Mutating a minibinder against nitrogen regulatory protein P-II

The target is nitrogen regulatory protein P-II, with the sequence: MMHFKLIVVMSRTDLTDRIVDAAKAAGATGATVVPGRGTGIHEARTFFGLTLDIQRDISFMLVEEHLTPGILAAIHEGGNFASPGTGIAFALRVDEVAGLESQIPRFKEELEALAKDATPTS

The starting minibinder has the sequence: SEELEKKMKGMTKEELANHITDTFFRIGDLMDGKDDPDYDKEEAEKEIKELFEEVAEYVKELLKKLIEEN

Predicted starting complex, target first:
Amino acid sequence: MMHFKLIVVMSRTDLTDRIVDAAKAAGATGATVVPGRGTGIHEARTFFGLTLDIQRDISFMLVEEHLTPGILAAIHEGGNFASPGTGIAFALRVDEVAGLESQIPRFKEELEALAKDATPTS
Amino acid sequence: SEELEKKMKGMTKEELANHITDTFFRIGDLMDGKDDPDYDKEEAEKEIKELFEEVAEYVKELLKKLIEEN
């Protein structure tokens, strides 16, 4: 029985491509990326009177459970998340997939690709 | 949580993404200790867990709306 995790990444927009590329190298088939802007409590620093944008990207990756630790490690390294202000990633448990399979041809293709990509490249 | 569910259902994809971003900012602040400096690390970890649970609900709703576009 296949078990899946949803990896959710929030990162600086300029790091998104590196993060997605690193995740794909570790076994992710792709990512859905959505722009997000903070609207709550946050501090925008001005630089010579200019307000810095705090735009982030939110990336979603549906991955098989056994690949999740390696993909998270690749995301952490590719986004340089040890450095403050770069991003955060976490994995959510996916309890049921049947609705996704019946309604979302794209997720069906990703599931088939994940099964194929579970084979080591070496 | 009934109030949260009503709010989420009325939100656009952009509004949901912005709330997710705000929640991540709050989680980051708690992890850095800015808003909860060393008083009780266990309490900070508990609050972070609650925020992850909240963001998970927002993520689910955002994904449902993204899927419904197709």

Every structure described here, and every gain, loss or lack of change in binding, is a computational estimate rather than a measurement.

1. Binding to the target under the mutation Val55 to Ala, in the binder's third helix, is predicted to be preserved. Alanine trims two methyl groups from the side chain, but neither the starting design nor the mutant settles reliably on the target, so there are no dependable contacts to compare. The starting design remains the baseline, the best design so far and the parent of the next mutant.

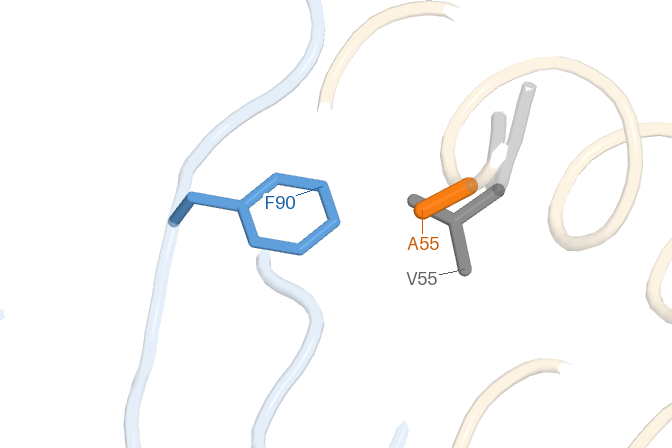
The binder's Val55 to Ala mutation near target Phe90, with the old side chain in gray, the new one in orange and the target in blue. These views use one predicted model apiece and draw its polar contacts as dashes; a bond that most other predictions lack is treated as absent in the text.

2. This mutant carries Asn18 to Asp, in the second helix, and is predicted to roughly match the baseline in binding. The side chain keeps its shape and acquires a negative charge. With the binder's placement uncertain both before and after, the tie says little about what this position needs. The mutation is not kept.

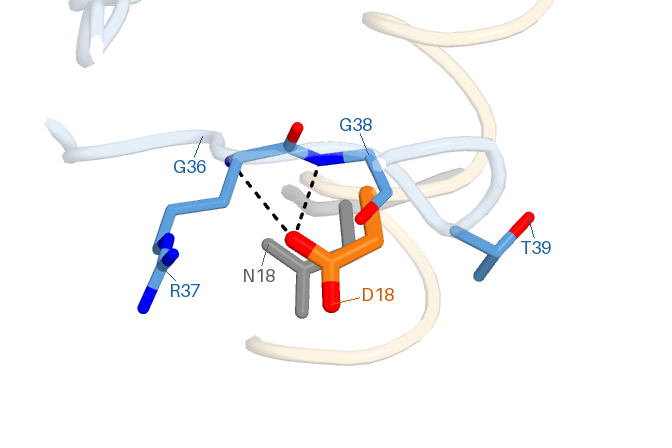
Asn18 to Asp, with target Gly36, Arg37, Gly38 and Thr39.

3. Where Ile20 is changed to Tyr, also in the second helix, the binder's predicted affinity slips. A branched aliphatic side chain gives way to a larger ring with a polar hydroxyl. The ring may be harder to accommodate, but neither design has a trustworthy bound structure that could show this. Ile20 stays.

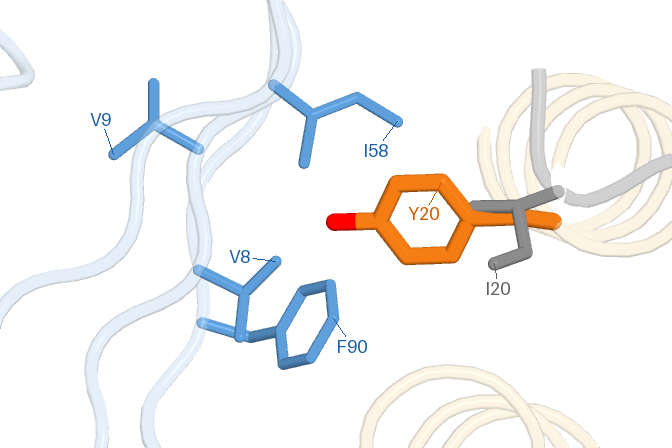
Ile20 to Tyr, with target Val8, Val9, Ile58 and Phe90.

4. Under the paired mutations Val59 to Gln and Leu66 to Phe, both in the third helix, modelled binding is impaired. The first makes a hydrophobic position polar, and the second adds aromatic bulk. The binder still has no well-defined position on the target, and the loss cannot be assigned to either mutation. Both are discarded.

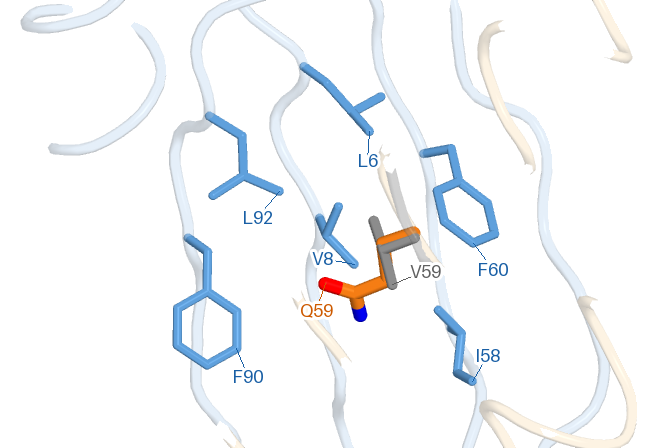
Val59 to Gln, with the old binder laid onto the new pose, beside target Leu6, Val8, Ile58, Phe60, Phe90 and Leu92.

5. The mutant carrying Asp22 to Asn, in the second helix, is predicted to outperform the baseline. For the first time the binder adopts a well-defined pose. Asn22 rests against target Gly38 and forms a hydrogen bond to the backbone of Thr39, where a target strand runs into a loop. The amide of asparagine can donate a hydrogen bond, which a charged aspartate cannot, and it costs less to withdraw from water. Either property could explain why it suits a site so close to the target's main chain. This mutant becomes the baseline.

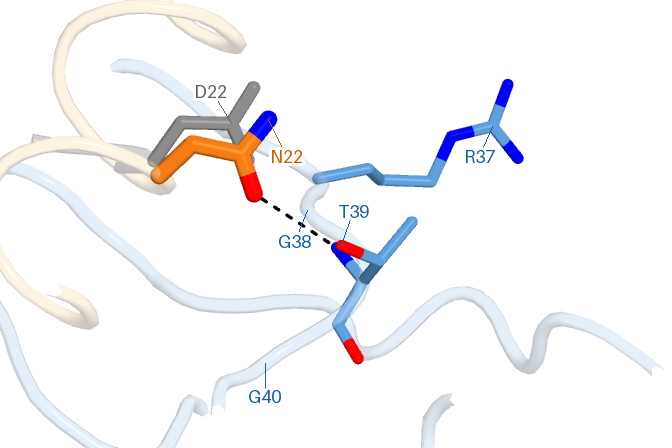
Asp22 to Asn, with target Arg37, Gly38, Thr39 and Gly40.

6. Where the neighboring Thr21 is replaced by Val, computed affinity climbs. Thr21 lies against target Met10, Gly36, Arg37 and Arg56, all in strands. Val21 keeps the last three contacts and exchanges Met10 for Ile58. The two side chains have nearly the same shape, with a methyl group in place of the hydroxyl, so the gain probably comes from putting a fully nonpolar group into a packed site. Valine also favors helices somewhat more readily when buried than when exposed. Val21 joins Asn22 in the baseline.

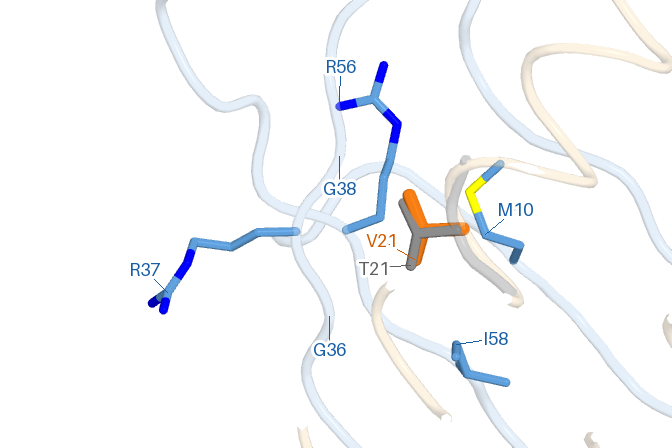
Thr21 to Val, with target Met10, Gly36, Arg37, Gly38, Arg56 and Ile58.

7. Binding under Asn18 to Asp, now tested in the new baseline, is predicted to be severely impaired. Both Asn18 and Asp18 touch target Arg37 and hydrogen bond to its backbone, so the local contacts do not explain the result. The binder as a whole shifts, however, and three of its phenylalanines each lose a target partner: Phe24 loses Val8, Phe25 loses Gly40 and Phe52 loses Phe90. An acid placed beside an arginine is therefore not automatically an advantage. The same mutation may have seemed harmless in mutant 2 because there was no settled interface to disturb. Asn18 is retained.

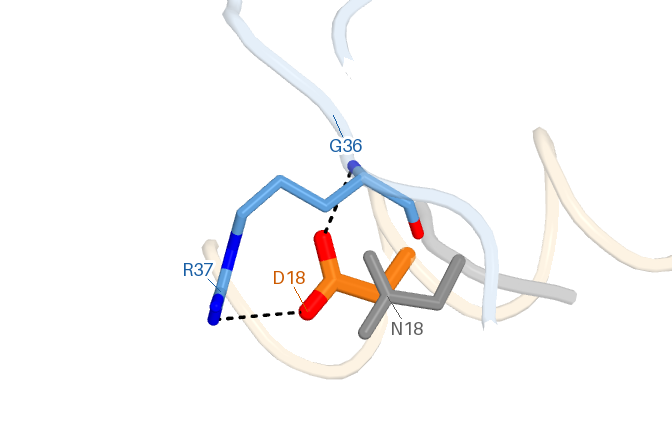
Asn18 to Asp, with target Gly36 and Arg37.

8. A mutant with Asp38 to Gly, in a binder loop, is expected to bind about as well as the baseline. Neither residue makes a consistent contact with the target, which likely explains why the side chain can be removed. Elsewhere, binder Asp29 comes to rest against target His42, with no evident benefit. The baseline is unchanged.

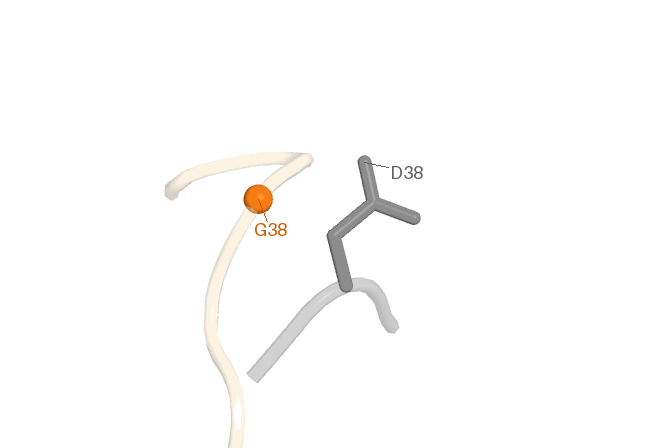
The binder's Asp38 to Gly mutation, with no target residue close enough to be drawn.

9. Where Asn18 to Asp is combined with Phe25 to Asp, both in the second helix, predicted affinity falls steeply. In the baseline, Asn18 bonds to the backbone of target Arg37, while the ring of Phe25 spans target Met10, Gly38, Gly40, Ile54 and Arg56. The mutant has no reliable pose at all. A short, charged aspartate is an unlikely substitute for so broad a nonpolar surface, but Asp18 alone already causes a large predicted loss, so the effect of Asp25 cannot be separated out. Neither mutation is kept.

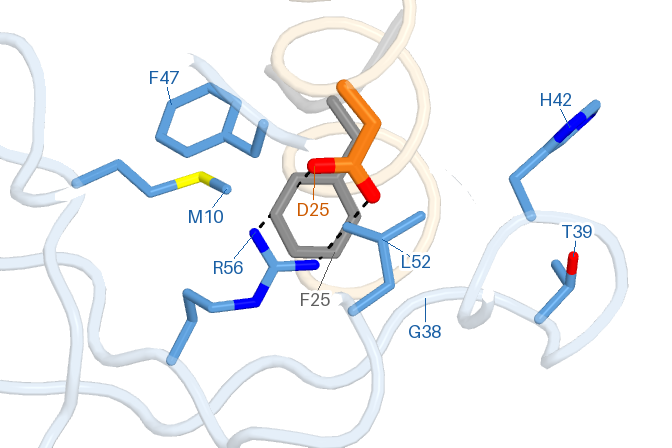
Phe25 to Asp, with target residues including Met10, Gly38, Thr39, His42 and Arg56.

10. Under Glu14 to Leu in the second helix, together with Leu63 to Ser in the third, modelled binding is greatly weakened. Glu14 only grazes target Arg37, whereas Leu63 packs against two target rings, Phe60 in a strand and Phe107 in a helix. After the mutations, the binder's placement becomes uncertain. Exchanging a well-packed leucine for a small polar serine is the more plausible cause, although this pair cannot establish that. Both are dropped.

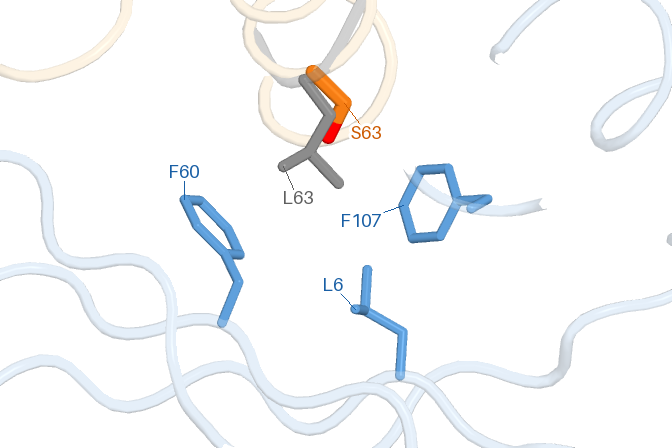
Leu63 to Ser, with the mutant laid onto the earlier design's pose, beside target Leu6, Phe60 and Phe107.

11. The mutant carrying only Leu63 to Glu is predicted to underperform the baseline by a wide margin. The defined pose is lost again, along with the leucine's packing against target Phe60 and Phe107. Here position 63 alone is responsible. Glutamate is much closer to leucine in size than serine is, so the two mutants together suggest that this aromatic patch needs a hydrophobic partner and that bulk alone is not enough. Leu63 stays.

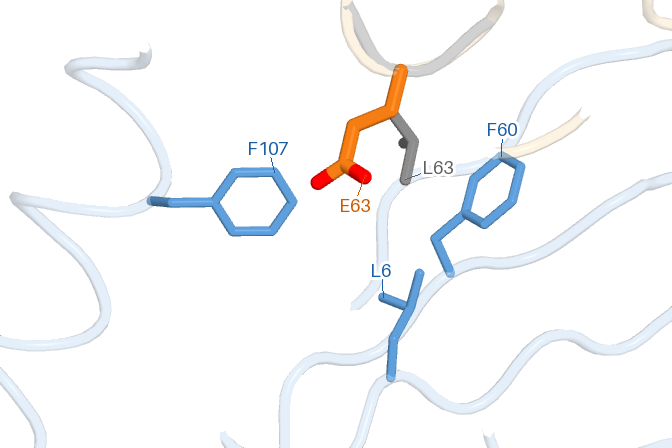
Leu63 to Glu, with the mutant laid onto the earlier design's pose, beside target Leu6, Phe60 and Phe107.

12. Where Ala17 in the second helix becomes Gln, computed affinity drops sharply. Ala17 makes only light contact with target Val34, Pro35, Gly36 and Ile58, yet the mutant can no longer be placed with confidence. The likely reason is that the helix passes close to the target's strands here, leaving room for a methyl group but not for a long polar side chain. A residue that hardly touches the target can still matter by being small. Ala17 is retained.

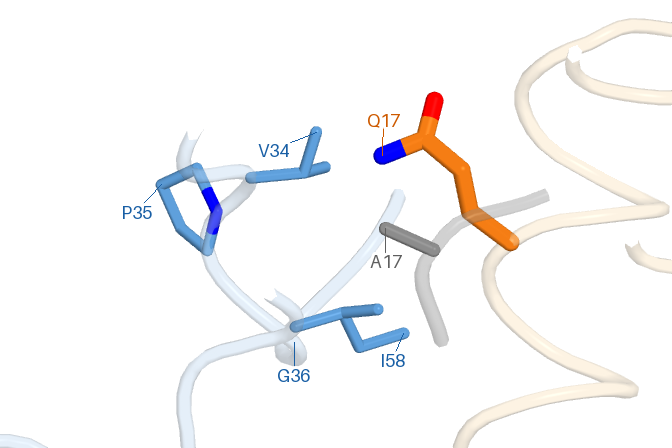
Ala17 to Gln, with target Val34, Pro35, Gly36 and Ile58.

13. Binding under Phe24 to Gln and Asp32 to Glu, both in the second helix, is predicted to be strongly impaired. Phe24 sits on a hydrophobic patch formed by target Val8, Met10, Ile88 and Phe90, and Gln24 reaches only Met10 and Ile88. Position 32 stays peripheral, brushing target His42 before and Pro84 after. Farther away, binder Ile67 loses contact with target Ile104. A polar amide on the hydrophobic patch is the likelier cause, though the mutations are not tested separately. The baseline stands.

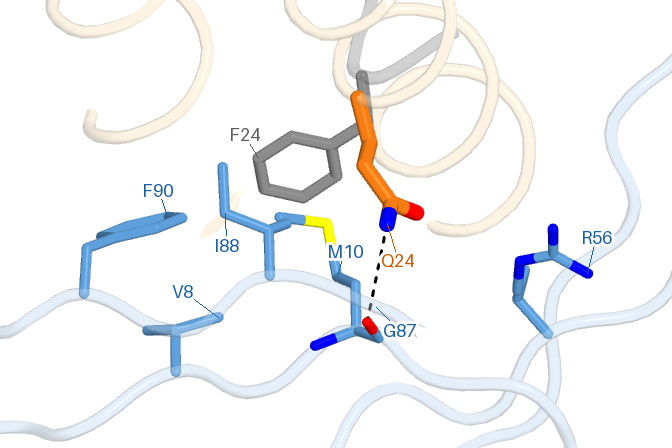
Phe24 to Gln, with target Val8, Met10, Arg56, Gly87, Ile88 and Phe90.

14. This mutant carries Phe24 to Leu and is expected to bind better than the baseline. Leu24 gives up the contact with target Val8 but keeps Met10, Ile88 and Phe90, and binder Val21 regains its contact with Met10. The smaller side chain may let the helix seat more comfortably against the strands. Taken with the glutamine mutant, this suggests that position 24 needs to be hydrophobic but has no need of a ring. Leu24 is carried forward.

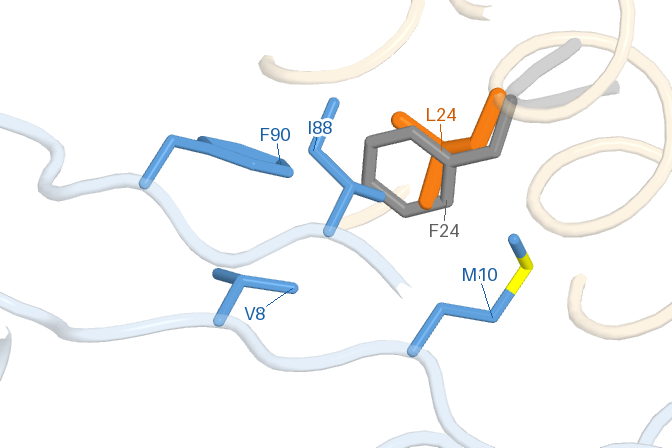
Phe24 to Leu, with target Val8, Met10, Ile88 and Phe90.

15. Where Leu62 in the third helix is changed to Tyr, predicted affinity declines. Leu62 packs against target Phe60, and Tyr62 keeps that contact while also reaching Val34. The added contact does not account for a loss. Perhaps the rigid ring fits awkwardly, or its hydroxyl is poorly solvated beside these nonpolar residues. Touching more of the target does not guarantee a better design, and Leu62 stays.

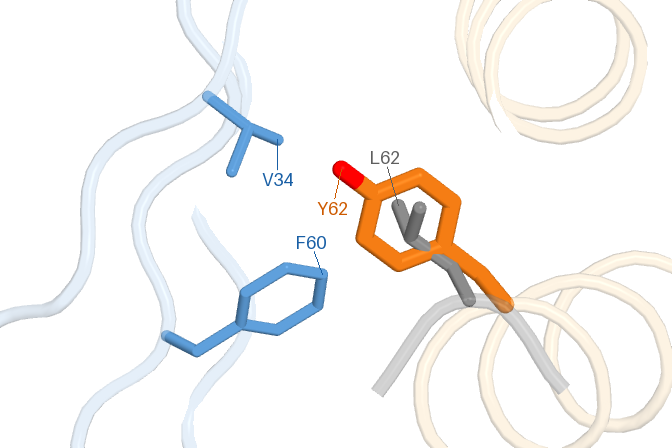
Leu62 to Tyr, with target Val34 and Phe60.

16. Under Gly28 to Met in the second helix and Val59 to Ile in the third, binding is predicted to improve. Gly28 has no lasting contact with the target, whereas Met28 extends to target Gly85, Gly87 and Ile88, where a loop enters a strand. Methionine also generally stabilizes a helix better than glycine does. Ile59 keeps the valine's contacts with target Val8 and Phe60 and trades Leu92 for Phe90. Elsewhere, binder Phe52 loses target Ile88, and binder Val55 loses target Phe90. The added nonpolar surface plausibly outweighs these losses, but neither mutation can be credited alone. Both are kept.

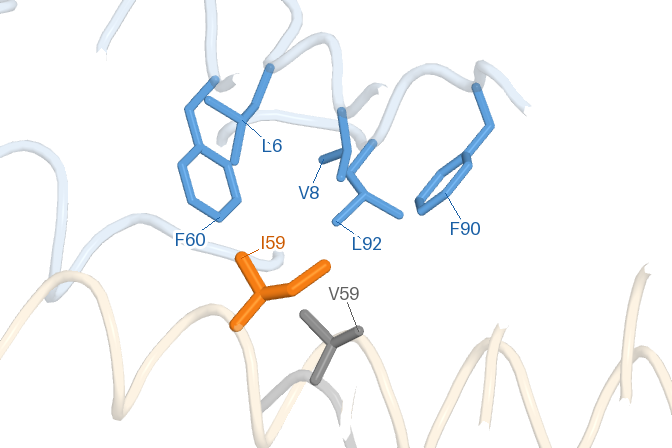
Val59 to Ile, with target Leu6, Val8, Phe60, Phe90 and Leu92.

Mutant 16 is the best design overall. It carries Thr21 to Val, Asp22 to Asn, Phe24 to Leu, Gly28 to Met and Val59 to Ile, has a confidently modelled interface, and is predicted to bind far better than the starting design.

Its sequence is: SEELEKKMKGMTKEELANHIVNTLFRIMDLMDGKDDPDYDKEEAEKEIKELFEEVAEYIKELLKKLIEEN

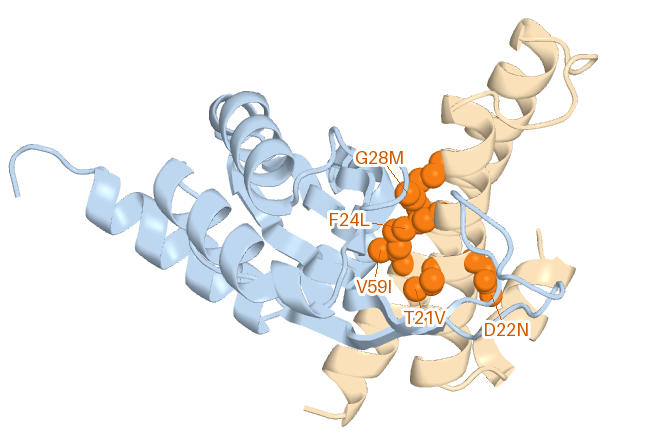
The whole final complex, with the target in pale blue, the binder in pale orange and the side chains that differ from the start as orange spheres.

Against this target, the predictions favor two helices that lay mostly nonpolar side chains across the target's strands. On the binder's second helix, Ile20, Val21 and Leu24 together cover target Met10, Ile58, Ile88 and Phe90, with valine preferred to threonine at 21 and leucine to phenylalanine at 24. Phe25 spreads from target Met10 to Gly38, Gly40, Ile54 and Arg56, and Met28 reaches Gly85, Gly87 and Ile88. The hydrogen bonds come from neutral amides, Asn18 and Asn22, which engage the target backbone at Arg37 and Thr39.

On the third helix, binder Phe52 meets target Phe90, while Ile59, Leu62 and Leu63 surround target Phe60, and Leu62 and Leu66 cover Val34. Binder Lys60, Leu63 and Ile67 extend the interface to target Val97, Leu100, Gln103 and Ile104, although positions 52, 60 and 67 are never varied.

The predictions argue against aspartate at binder positions 18 and 22, a long polar side chain in place of Ala17, tyrosine at 20 or 62, and a charge at 63. Less certainly, because those mutations come in pairs, they also disfavor polar residues at 24, 25 and 59. What they favor is well-fitted hydrophobic packing, a small residue where the helix runs close to the target, and uncharged hydrogen bonds to the target's backbone.